# Redesigning a nanobody against an isochorismatase-like protein

The target was an isochorismatase-like domain-containing protein from Lachnospiraceae.

Target sequence: MKKILFLIIDMQNGFVNKYTEGLDRKILDFHDKIKDRVITAGTRYVNHEHTACYLFEGWKDCMAGSKEAEIIPTLVPIMERVFDKDKYSCWNEEMRRYIRDDNVEKVYFAGVNTGCCVLHSAFDFYDDLVDCTVIEDLCGSTSGIKEHEEGIAVLRSCITKERVVTAEEALKEINLDLWGSLPCEYNVRKQ

Starting nanobody, numbered sequentially rather than by an antibody scheme: QVQLQESGGGLVQAGDSLRLSCAASGRTSNVFIMGWFRQAPGKEREFVAGILVGSTKTHYADFVKGRFTISRDNVKNTVYLQMNSLKPEDTAVYYCAAMEIDALSKTGDLEQYWGQGTQVTVSS

Backbone model:
Amino acid sequence: MKKILFLIIDMQNGFVNKYTEGLDRKILDFHDKIKDRVITAGTRYVNHEHTACYLFEGWKDCMAGSKEAEIIPTLVPIMERVFDKDKYSCWNEEMRRYIRDDNVEKVYFAGVNTGCCVLHSAFDFYDDLVDCTVIEDLCGSTSGIKEHEEGIAVLRSCITKERVVTAEEALKEINLDLWGSLPCEYNVRKQ
Amino acid sequence: QVQLQESGGGLVQAGDSLRLSCAASGRTSNVFIMGWFRQAPGKEREFVAGILVGSTKTHYADFVKGRFTISRDNVKNTVYLQMNSLKPEDTAVYYCAAMEIDALSKTGDLEQYWGQGTQVTVSS
């Protein structure tokens, strides 16, 4: 059976602001439409005294153990696993092992920030030949819409425009890719 | 609601080609995927190929190995399966299928529709 991963990047309390509020609801609505057909996981940025953000920028939010570092509560129930990281990219040894051990064949990204953690992770997955796609309207930037749009433009250029899709397009692709795995009677309620 | 009519089946020799057609009619506005399944005697119905409506994105079963190509005429709501280099193992009833999503469903409920099937027989 083809395994698809819905990977939700860094949807944490410390990354909720006027630009990203409501993104958790959009992600939940999408998940409701796919939940039986994909595995869903999250990543969590966990800051500490030896991160680039701490040392180079003096940024001290999302410290380990803080409320800011916690995943947004509404999203916790849909994540069967959460991968901690202290870098932009989530493409670390733990994630590589997970992808191989569970035979994940395709990854769809959502979350924050479009031009940082999402972009860096997608680039790493792409470069390591993991079939990945970014769901642009399930991503956002704490710095605003312009930064989000710039991130999307770079993604379209660097991982191809076909790998940057809307949630509606992602839903259709997932259903196409998994069609052969469904019983002939699956979801036939009004026949 | 959605009616699917296959055509193009028949008896051919190994190595030959056939083109199957499937016309969709009725309430097709929510159909987002069309495709082909097949069922050989004594076997389960299995996926062959699918295509997104309004797109060129396709998906093929592993056994196709580039021998079959699915395409769609958006104006006619018709999908085609070009089958090249046919083998006796391809002998089956080929069913056109369509999938629609319930536009009002919060959970993205799916509904599948099936044609009557067309026989393809490949002799050695």

Every structure and outcome here was predicted by computer, and nothing was measured in a lab.

## Small side chains near the target's W179

G50L + A97K sent predicted binding far below that of the parent, the starting nanobody. In the parent, A97 in CDR3 sat against the target's W179, while G50 in CDR2 grazed L176 and W179. The mutant had no reliable docked structure. Both replacements probably crowded the tryptophan, with lysine also bringing charge to a nonpolar spot.

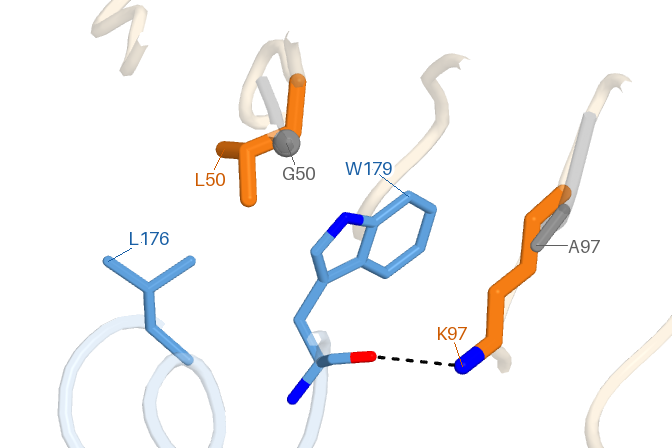
G50L and A97K near the target's L176 and W179, with old side chains in gray, new ones in orange and target residues in blue. Each close-up shows one of several predicted models, with close polar atoms joined by dashes; some don't hold up in repeat predictions, and the text doesn't count them.

Modelled engagement by the G35D + L52V mutant fell sharply, and it could not be placed with confidence. G35 in CDR1 had brushed the target's W179, and L52 in CDR2 had rested on K172, E173 and L176. Burying aspartate beside the tryptophan could be costly, though this pair alone could not assign blame.

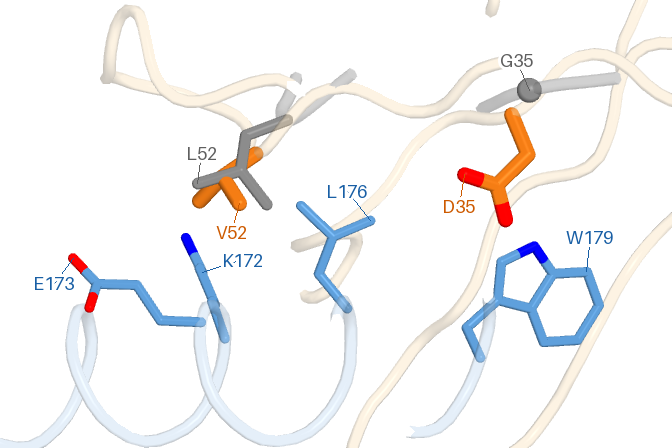
G35D and L52V with the target's K172, E173, L176 and W179.

## Position 59 and the target's D177

For H59V + D109W, the predicted verdict was neutral. Valine at this CDR2 position kept histidine's packing on the target's L176 and D177 but lost its hydrogen bond to the D177 backbone. In CDR3, the new W109 only skimmed the target's K190. Small gains and losses elsewhere may have cancelled, and the parent stayed.

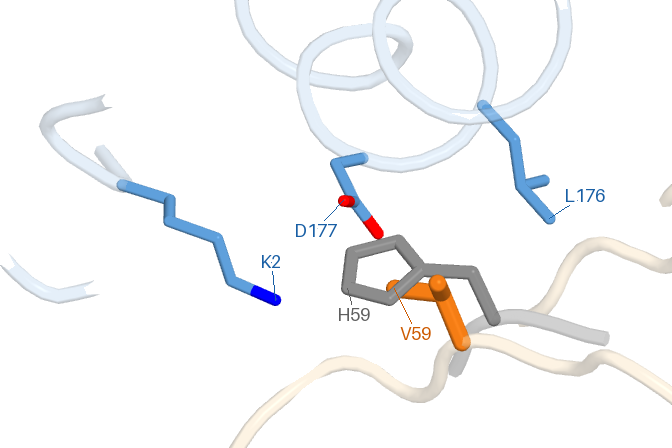
H59V beside the target's K2, L176 and D177.

The H59E + T107D mutant was predicted to perform on par with the parent. Glutamate still touched the target's L176 and formed a salt bridge with K2, but it lay near the negative D177, so attraction and repulsion perhaps balanced. Position 107 in CDR3 remained at the fringe of the interface.

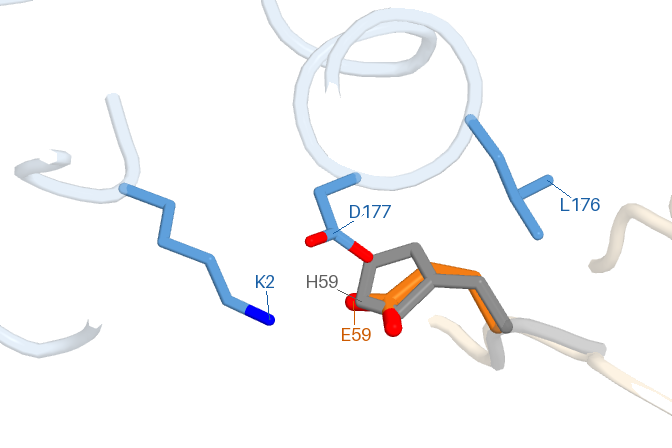
H59E among the target's K2, L176 and D177.

## CDR1 and CDR3 along the target's helices

I101V + G108L, both in CDR3, seemed to hurt predicted binding. I101 had leaned on the target's L171, a contact the shorter valine could not hold. L108 only grazed the target's K33 and L171, and the binder's L110 slipped off N175. Thinner nonpolar packing was a plausible cause.

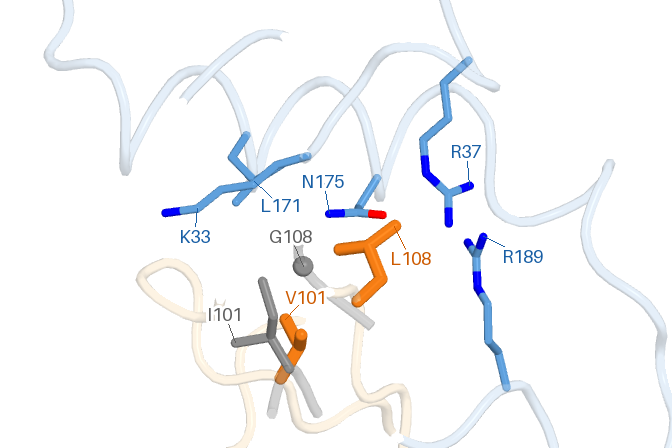
I101V and G108L with the target's K33, L171 and N175.

M34I + T107Q left computed binding about flat. Either residue at position 34 in CDR1 made only glancing contact with the target's W179, as did either residue at 107 with the target's D32 and K33. Neither side chain appeared to contribute much.

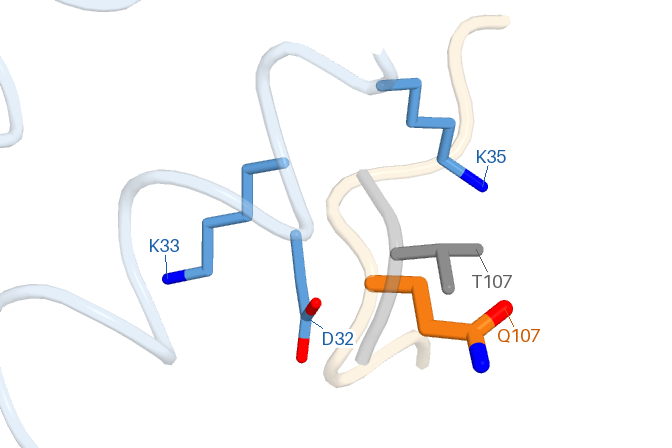
T107Q near the target's D32, K33 and K35.

Predicted engagement by the F32L + L52V mutant was essentially unchanged. In CDR1, leucine kept phenylalanine's contact with the target's K172 but gave up N175. V52 held K172 and L176 while losing E173. Since L52V was tolerated here, G35D became the likelier culprit in their earlier pairing.

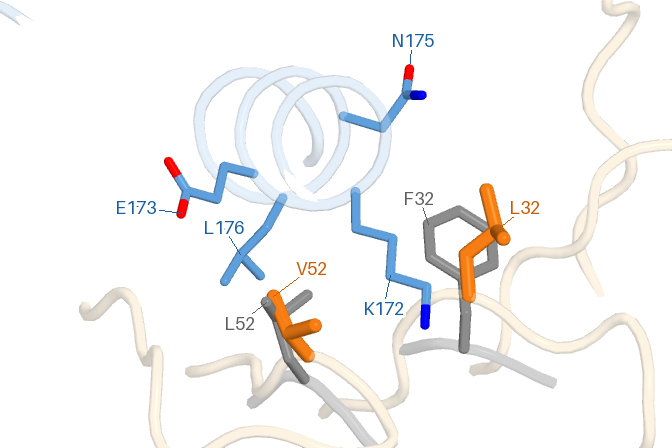
F32L and L52V facing the target's K172, E173, N175 and L176.

## CDR3 and the target's C-terminal tail

The predicted verdict on F32L + E111T was favorable, and this mutant became the parent. L32 again rested on the target's K172. E111 had hardly reached the target's N187, whereas threonine settled against R189. The binder also gained packing from F37 to C184 and from I101 to N175, plus a backbone hydrogen bond from A103 to K33. F32L had just appeared in a neutral pair, which pointed toward E111T without isolating it.

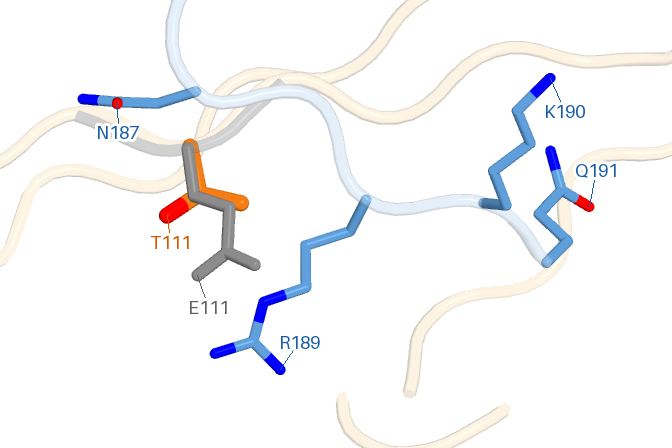
E111T alongside the target's N187, R189, K190 and Q191.

In the model, S105R + Q112P performed far worse than the parent and yielded no dependable pose. S105 had been peripheral, near the target's K33. Q112, however, had hydrogen-bonded to the target's W179 and to the tail's backbone at P183, C184 and Y186, and had paired backbone to backbone with N187 and R189. Proline lacks both the side-chain amide and the backbone NH, so it probably broke this network, although arginine beside K33 may also have been repelled.

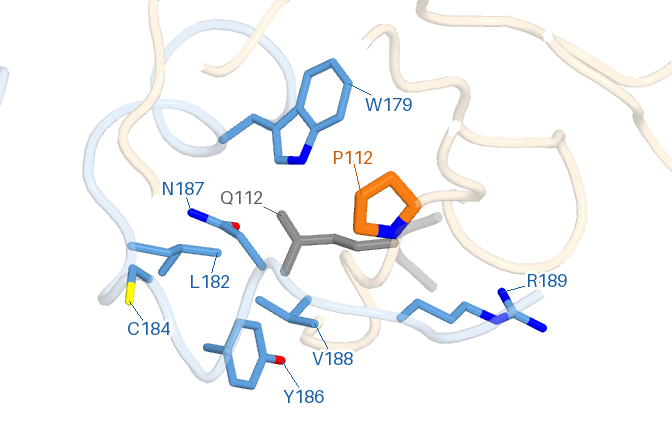
Q112P with the target's W179 and tail residues including C184, Y186, N187 and R189.

## CDR2 and the helix from E168 to D177

L32F + H59W appeared to hurt predicted binding badly, leaving no trustworthy complex. L32F merely restored the starting residue next to the target's K172, so suspicion fell on H59W. The site against the target's L176 and D177 had accepted valine and glutamate, but tryptophan may have been too large.

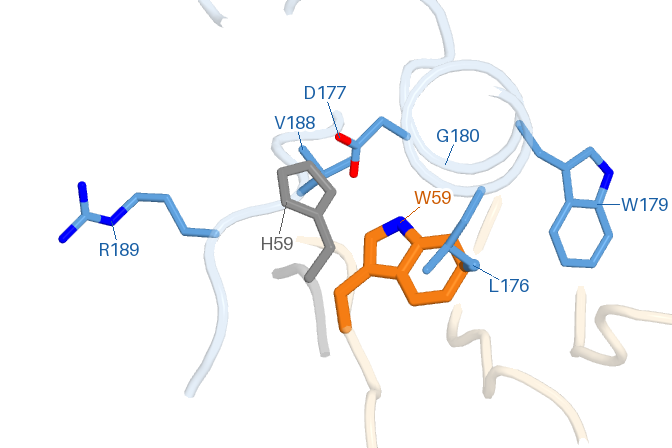
H59W near the target's L176, D177, W179 and G180.

K57H + A103F raised predicted binding and was carried forward. In CDR2, histidine gave up lysine's salt bridge to the target's E173 and its hydrogen bond to the E162 backbone, but still packed on E173 and now hydrogen-bonded to D177. In CDR3, position 103 traded its backbone bond to the target's K33 for packing on E168, L171 and K172. A phenyl ring suits leucine and the nonpolar stems of charged residues, but either replacement could have driven the gain.

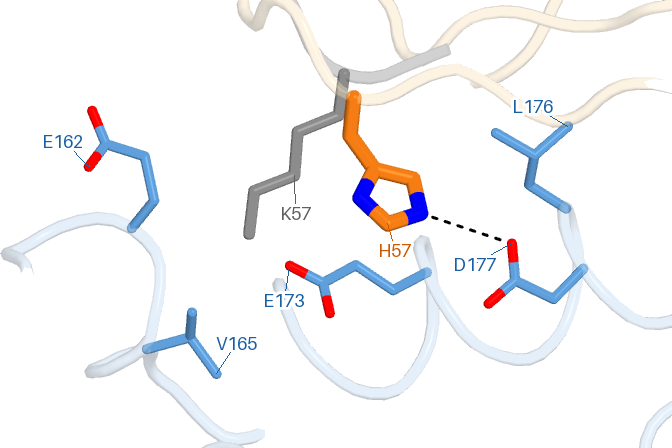
K57H with the target's E162, E173, L176 and D177.

Modelled engagement strengthened with L32D + H57Y, making this mutant the parent. The binder's D32 stayed against the target's K172 and added a salt bridge to it. Y57 hydrogen-bonded to the target's K106 and D177 while lying across E173, L176 and D177. Tyrosine's broad ring and polar tip seemed well matched to this mixed surface. Together, the two replacements apparently outweighed a lost backbone bond from the binder's L4 to Q191.

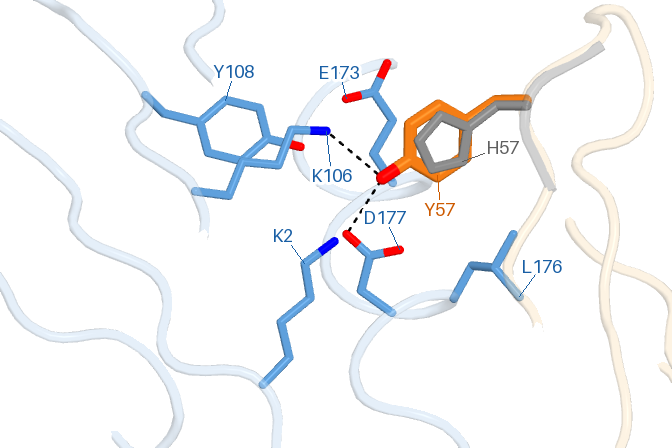
H57Y amid the target's K106, Y108, E173, L176 and D177.

For G50S + Y57H, the predicted verdict was unfavorable. Serine hydrogen-bonded to the backbone of the target's L176 and met W179, but histidine now only brushed E173 and L176, without tyrosine's bonds to the target's K106 and D177. Other contacts shifted both ways. Histidine had reached D177 when position 50 was glycine, so serine may have disturbed the loop, compounding the loss of tyrosine.

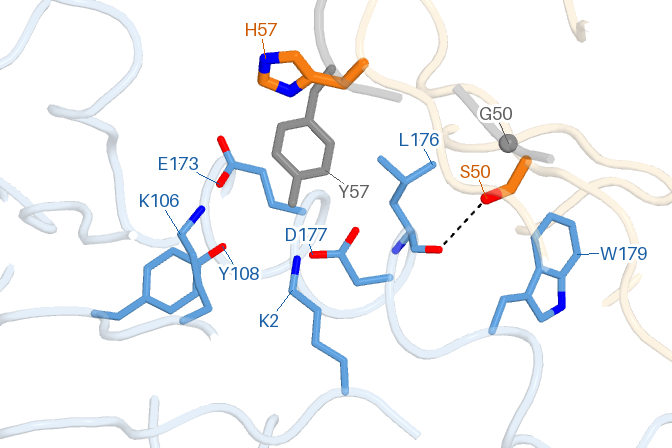
G50S and Y57H with the target's K106, E173, L176, D177 and W179.

The L52Y + F103W mutant was predicted to fare far worse than the parent. Y52 kept the target's K172 and L176 but lost E173. W103 left the patch formed by E168, L171 and K172, making only faint contact with R37 and N175. The binder's F47, Y57 and L110 lost contacts too, suggesting that the added bulk had shifted the whole nanobody.

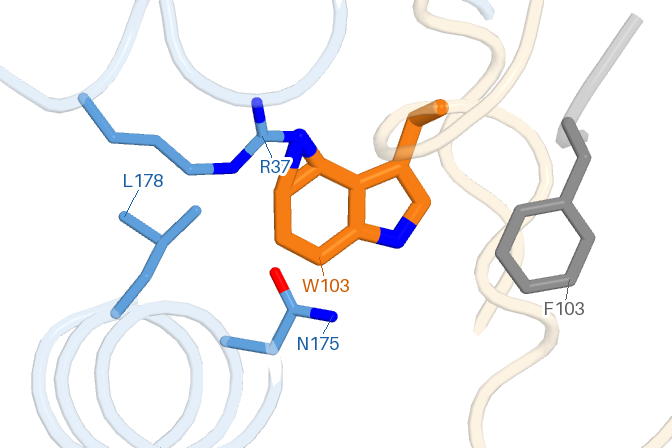
F103W near the target's R37, N175 and L178, with the old binder overlaid on the new pose.

H59I + T107S seemed to make little difference to predicted binding, so the parent was kept. Like valine, isoleucine packed on the target's L176 and D177 without histidine's hydrogen bond, again suggesting that the bond was dispensable. S107 stayed marginal beside the target's D32 and K33.

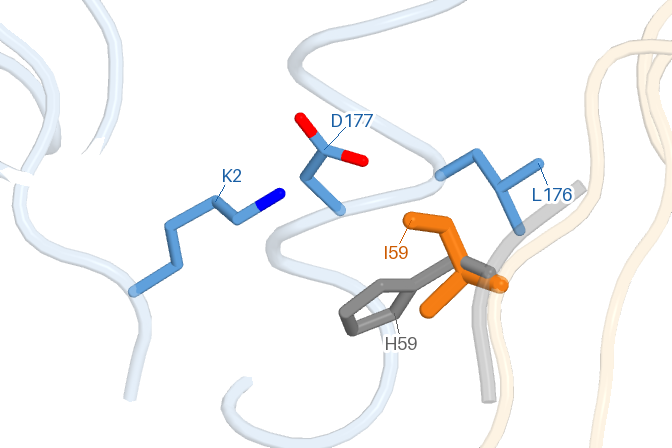
H59I beside the target's K2, L176 and D177.

## What this target wants from a binder

The best design carried F32D + K57Y + A103F + E111T relative to the start. It had a confidently modelled interface and was predicted to bind far better than the starting nanobody.

Its sequence: QVQLQESGGGLVQAGDSLRLSCAASGRTSNVDIMGWFRQAPGKEREFVAGILVGSTYTHYADFVKGRFTISRDNVKNTVYLQMNSLKPEDTAVYYCAAMEIDFLSKTGDLTQYWGQGTQVTVSS

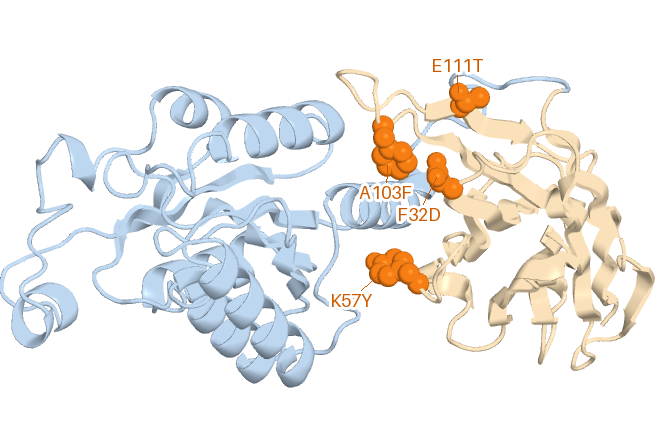
The final complex, with the target in pale blue, the binder in pale orange and side chains that differ from the start as orange spheres.

The predictions favor a snug, nonpolar cradle for the target's W179, built from the binder's I33, F37, F47, A97 and M99, with glycines kept at 35 and 50. Along the target's tail, they favor Q112 and its hydrogen bonds, supported by L110, T111 and W114.

Against the helix bearing the target's L171 and L176, they favor nonpolar side chains of the right size: isoleucine at binder position 101, phenylalanine at 103, and leucine or valine at 52. At the edges, they favor aspartate at 32 facing the target's K172, and tyrosine at 57 reaching the target's K106 and D177. Binder position 59 accepted several medium-sized residues, and 107 seemed indifferent.

Because replacements came in pairs, the warnings are inferences. The predictions argue against bulk or charge beside the target's W179, proline at binder position 112, a shorter side chain at 101, and oversized rings at 52, 59 or 103.